Interviewer: Which surface does this 76-residue minibinder cover on its target, a DUF5071 domain-containing protein from Leptospira?

Target: MDQNEIFQNLQNLDWSLPDDIQKNAITNLLKCTDEEIELLILPLTKWHWENASIVLENIDPKCLEKYTEKILLWLQDRNWPGSERILRILKKIDKKCIINSLLYSIDVAKRSNDTIWEESLLDFLEEIEPEPRKN

Starting binder: LTARRVPALTPRGVRAYPVQAIAAVGGEFFAYVAESEEALKALIRRDYPDGPVLLLLARLVDPEPDRYEPSIETLN

Designer: A largely helical one. The binder's strands lie across the target's Phe7, Leu10, Leu39 and Leu44, with Gln3 and Gln11 alongside, while a binder loop reaches the target's Trp49, Trp80 and Asp114. All structures and binding effects here are computed, not measured. Each mutant is made from the best design so far, the template, and compared with it.

Interviewer: How would Leu54Phe + Leu56Phe change the interaction?

Designer: It is predicted to weaken it. On the fourth strand, Leu54 touches the target's Gln3, Asn4 and Phe7, whereas Phe54 keeps only Gln3. Phe56 retains leucine's partners, but elsewhere a salt bridge to target Asp14 and a hydrogen bond to Gln11 disappear. The rings may be too bulky, though neither can be blamed alone.

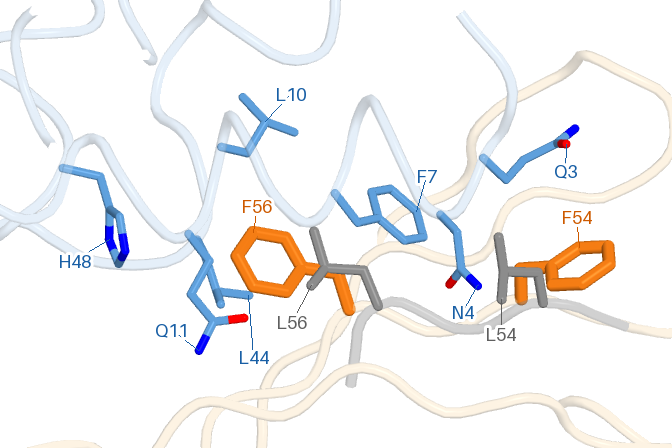
Leu54Phe + Leu56Phe, with old side chains gray, new ones orange, and target residues, including Gln3, Phe7 and Leu44, blue. Here and below, any dashes link polar atoms that lie close in one sampled model; the text follows the consensus of the predictions, so the two can differ.

Interviewer: Is Ala24Phe + Ser71His bad news for binding?

Designer: No, the prediction is neutral, and the template stays. Strand residue 24 keeps the target's Gln3 but loses Phe7, so the larger side chain gains no partner. Position 71 only grazes target Gln11, as either serine or histidine.

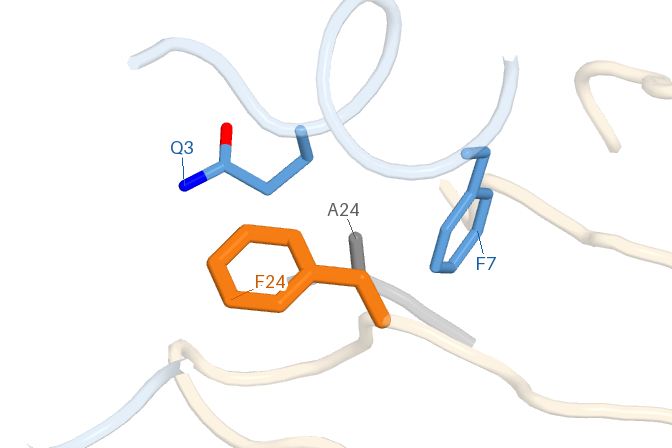
Ala24Phe beside the target's Gln3 and Phe7.

Interviewer: Is the Leu56Ile mutant a better binder than the template?

Designer: No, it is modelled as a poorer one. Leucine reaches the target's Phe7, Leu10, Gln11 and Leu44, isoleucine only Phe7 and Leu44, and the salt bridge to Asp14 also goes. Isoleucine is equally large but branches closer to the backbone, which suggests that shape matters here.

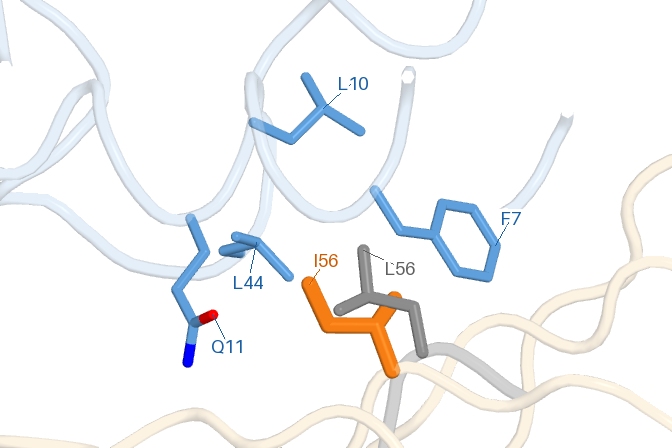
Leu56Ile among the target's Phe7, Leu10, Gln11 and Leu44.

Interviewer: Is Gln20Leu harmful or helpful to the complex?

Designer: Helpful, by prediction, and it enters the template. On the second strand, glutamine hydrogen-bonds to the backbone of target Leu44, which leucine merely brushes. The binder's Arg67 gains a hydrogen bond to target Ser16, while some packing elsewhere is lost. These contacts don't readily explain the gain.

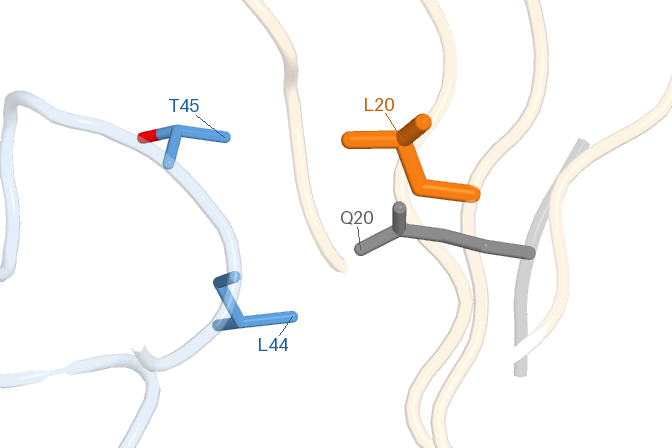
Gln20Leu near the target's Leu44 and Thr45.

Interviewer: Does Pro11Trp + Leu56Val bring a gain in affinity?

Designer: No, predicted affinity falls sharply. The binder's loop residue Pro11 rests against the target's Trp49 and Trp80, while tryptophan finds no lasting contact. Val56 trades target Leu10 for Gln11. Proline sits well on aromatic rings and valine is shorter than leucine, so either mutation could cost nonpolar packing.

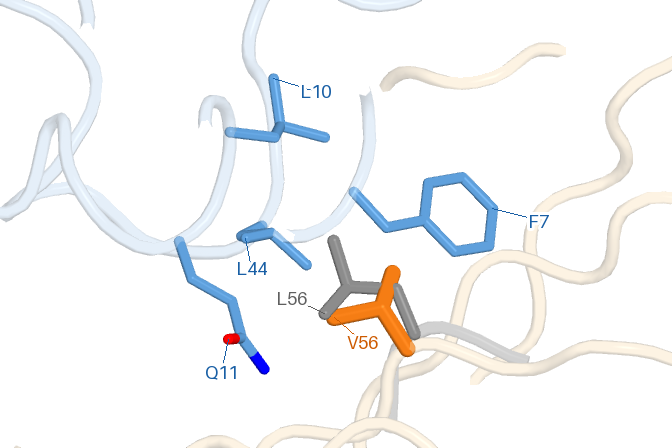
Leu56Val with the target's Phe7, Leu10, Gln11 and Leu44.

Interviewer: Is the Arg12Phe mutant worse at binding than the template?

Designer: Yes, it is expected to be worse. This loop arginine forms a salt bridge with target Asp114 and a hydrogen bond to the backbone of Gln76. Phenylalanine's side chain can make neither and settles on nothing else, and the neighbouring Pro11 loses target Trp80.

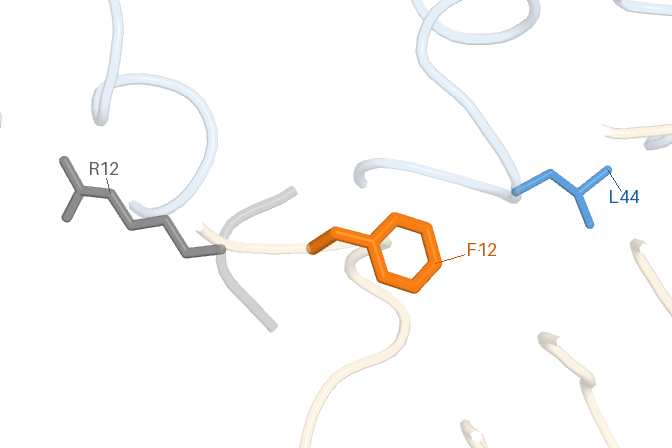
Arg12Phe, with the old binder laid onto the new pose and target Leu44 drawn.

Interviewer: What would Thr10Asn + Leu56Phe do to the interaction?

Designer: It would weaken it greatly, the prediction says. Loop residue Thr10 only skims the target, whereas Asn10 hydrogen-bonds to the target's Leu44 backbone and lies against Trp49. Phe56 adds target Gln11, and binder Arg12 gains contacts too. Yet Pro11 loses both target tryptophans, which may outweigh those gains. This pair doesn't reveal which mutation is responsible.

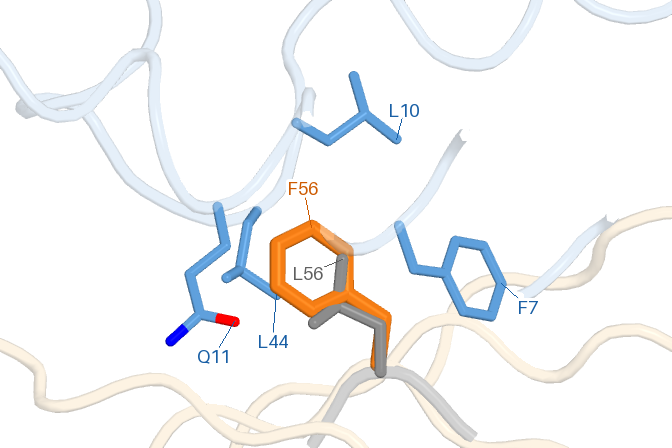
Leu56Phe amid the target's Phe7, Leu10, Gln11 and Leu44.

Interviewer: Frankly, is Pro65Asp bad news for binding?

Designer: No, good news: computed binding rises, and the mutation is carried forward. The loop proline leans on target Trp47, while aspartate only lightly touches Trp47 and Lys46. A negative charge near that lysine, or a freer backbone, might help, but the contacts don't settle it.

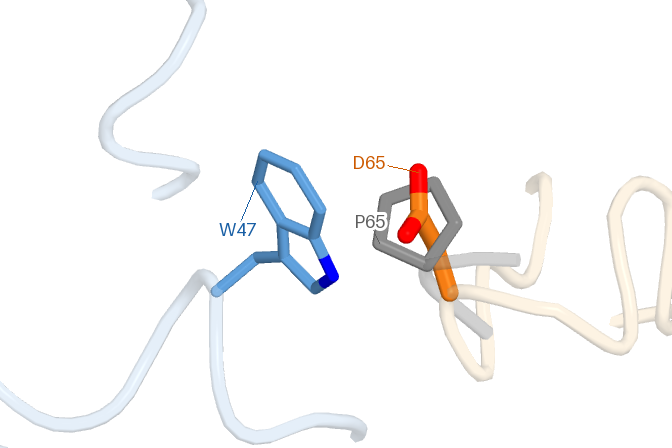
Pro65Asp next to the target's Trp47.

Interviewer: Does Asp66Phe make a better binder than the template?

Designer: No, a poorer one is predicted. Either residue at this fifth-strand position makes only glancing contact with target Trp47, so the contacts offer no explanation. Losing the negative charge is one possible cause.

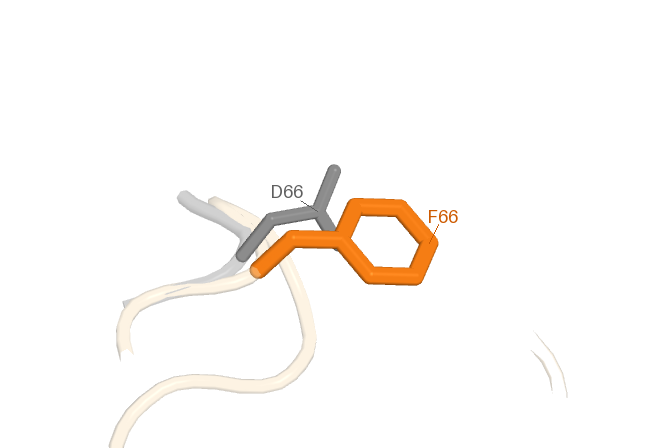
Asp66Phe, with no target residue close enough to be drawn.

Interviewer: Does Phe29Ile + Leu56Val help or harm the complex?

Designer: It harms the modelled complex severely. On the third strand, position 29 keeps target Leu39 but loses Phe7, and Val56 again swaps Leu10 for Gln11. The binder's Ala24 also comes off Gln3 and Phe7, and its Ile22 off Leu39. Together, the smaller side chains seem to loosen the cover over the hydrophobic patch.

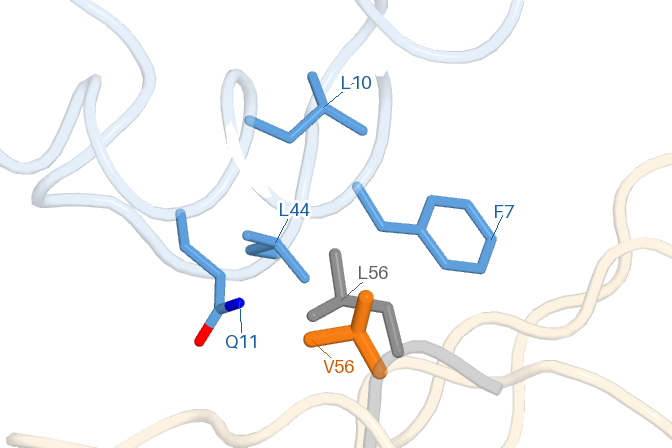
Leu56Val facing the target's Phe7, Leu10, Gln11 and Leu44.

Interviewer: Is Phe29Tyr + Pro70Thr a gain-of-affinity pair?

Designer: Yes, predicted affinity improves, and both join the template. Tyr29 keeps the target's Phe7 and Leu39 and adds Gln3. On the fifth strand, Pro70 simply touches target Gln11, while Thr70 also hydrogen-bonds to it through both backbone and side chain. The binder's loop gains contacts with target Leu73, Gln76 and Trp80. Keeping the ring while satisfying a polar neighbour plausibly helps, but the credit can't be divided.

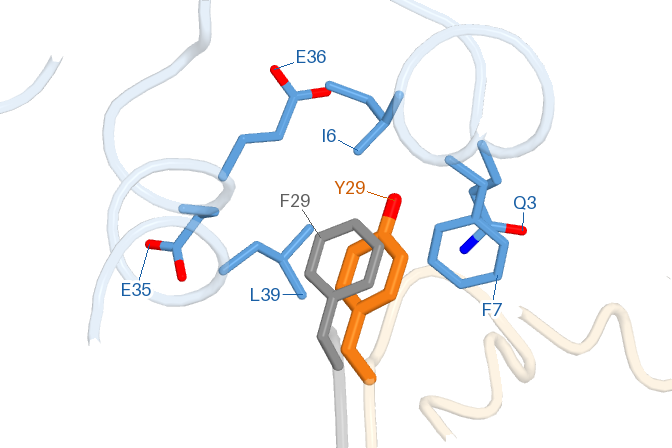
Phe29Tyr with target residues including Gln3, Phe7 and Leu39.

Interviewer: Does the Thr10Ser mutant bind worse than the template?

Designer: No, it is computed to be equivalent, and isn't kept. Threonine lies against target Leu73, while serine, lacking the methyl group, hydrogen-bonds to Gln76 instead. The binder's Arg15 loses target Trp80. The new bond may roughly offset the lost packing.

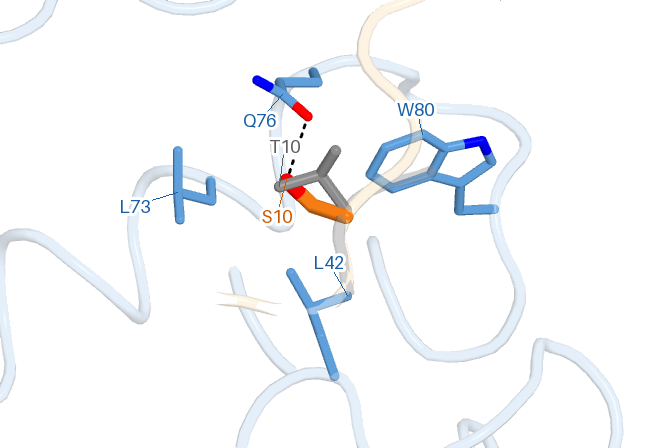
Thr10Ser near the target's Leu42, Leu73, Gln76 and Trp80.

Interviewer: How would Thr10Asn alone change the interaction?

Designer: It likely wouldn't, going by the prediction, so threonine stays. Asparagine also exchanges target Leu73 for a hydrogen bond to Gln76. That casts suspicion on Leu56Phe, or the combination, in the earlier pairing, although the template has changed since.

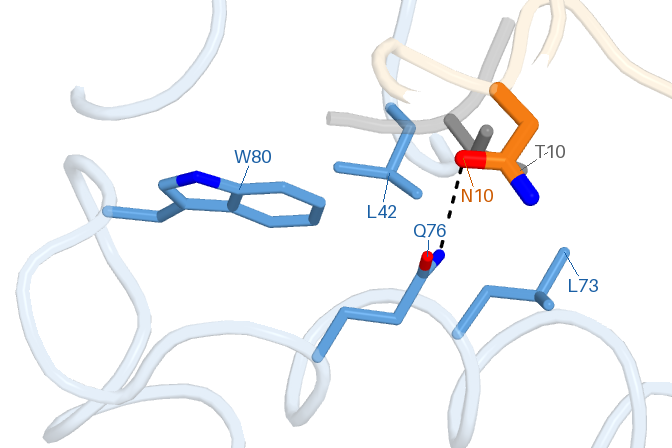
Thr10Asn beside the target's Leu42, Leu73, Gln76 and Trp80.

Interviewer: Is Pro18Arg + Tyr68Ser bad news?

Designer: Yes, predicted binding suffers badly. In the template, loop residue Pro18 has no stable target contact, and Tyr68 on the fifth strand rests on target Thr45. The mutant can't be placed reliably on the target, so its contacts are unknown. Losing either proline's rigidity or tyrosine's packing could matter.

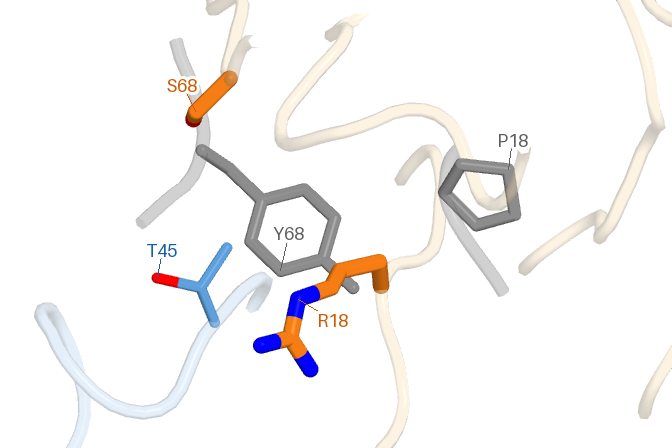
Pro18Arg + Tyr68Ser laid onto the template's pose, with target Thr45 drawn.

Interviewer: Is the Leu54Glu version a better binder than the template?

Designer: No, it is expected to bind more weakly. Leucine sits against the target's Gln3, Asn4 and Phe7, whereas glutamate scarcely reaches Gln3 and Phe7. A carboxylate probably prefers water to this aromatic surface. Phenylalanine here also loses Phe7, so fit seems to count alongside hydrophobicity.

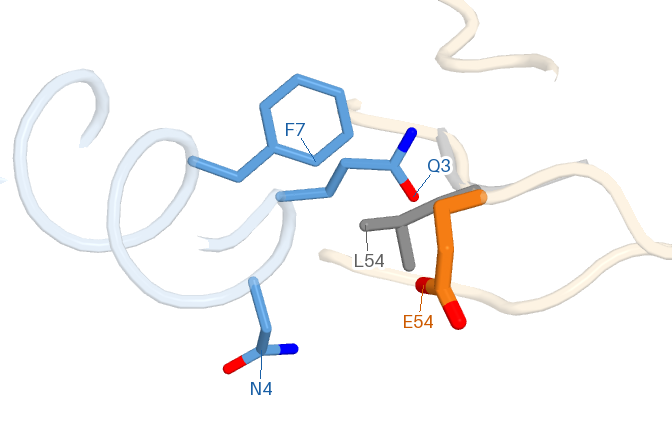
Leu54Glu by the target's Gln3, Asn4 and Phe7.

Interviewer: Is Arg67Glu harmful or helpful?

Designer: Neither: it is roughly neutral in the prediction, and the template stands. This fifth-strand arginine has a salt bridge to target Asp14, a hydrogen bond to Ser16 and contact with Trp47. Glutamate keeps only Trp47, while binder Tyr29 picks up target Ile6. Those polar links may be worth little, as is common where water competes for them.

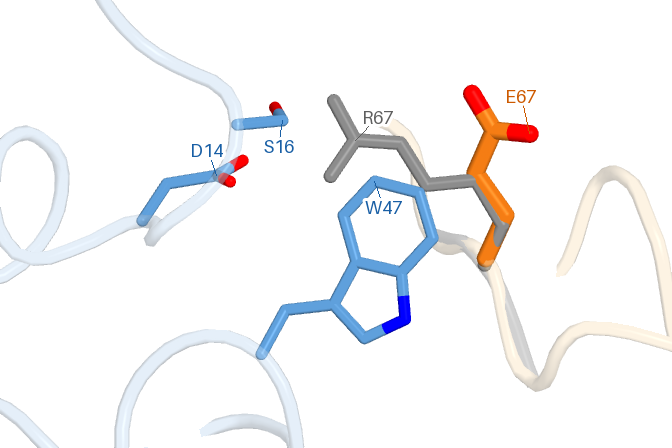
Arg67Glu with the target's Asp14, Ser16 and Trp47.

Interviewer: Which design is best overall?

Designer: The one carrying Gln20Leu + Phe29Tyr + Pro65Asp + Pro70Thr. It is predicted to bind far better than the start, with a confidently modelled interface.

Final binder: LTARRVPALTPRGVRAYPVLAIAAVGGEYFAYVAESEEALKALIRRDYPDGPVLLLLARLVDPEDDRYETSIETLN

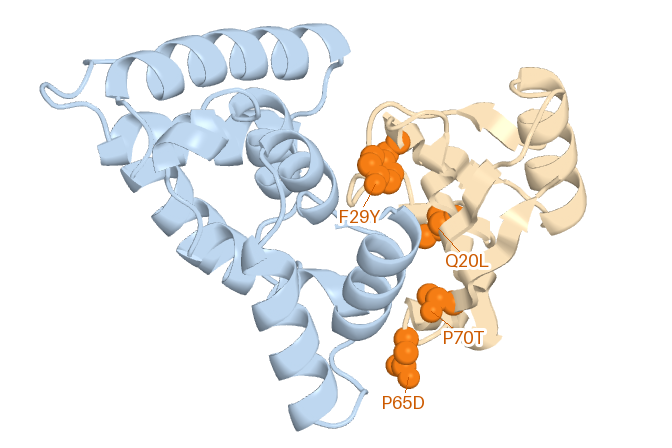
The whole final complex, target pale blue and binder pale orange, with side chains that differ from the start as orange spheres.

Interviewer: What does this target want from a binder?

Designer: The predictions favor a closely fitted nonpolar cover over the target's Phe7 and nearby leucines, made of binder Ile22, Ala24, Ile72, an aromatic ring at 29, and leucines at 54 and 56. They also prefer leucine to glutamine at 20.

Around that patch, they favor the binder's Pro11 against target Trp49 and Trp80, and its Arg12 paired with Asp114. Binder Thr70, favored together with Tyr29, hydrogen-bonds to target Gln11. Aspartates suit binder positions 65 and 66: in the final model both backbones hydrogen-bond to target Trp47, and Asp66 forms a salt bridge with Lys46. Binder position 10 tolerates small polar residues on the final template, and 67 tolerates a charge reversal.

They disfavor isoleucine at 56, glutamate at 54, and phenylalanine at 12 or 66. Every pair that replaces Leu56 also lowers predicted binding, as does replacing Pro18 and Tyr68 together, so those residues are safest left in place.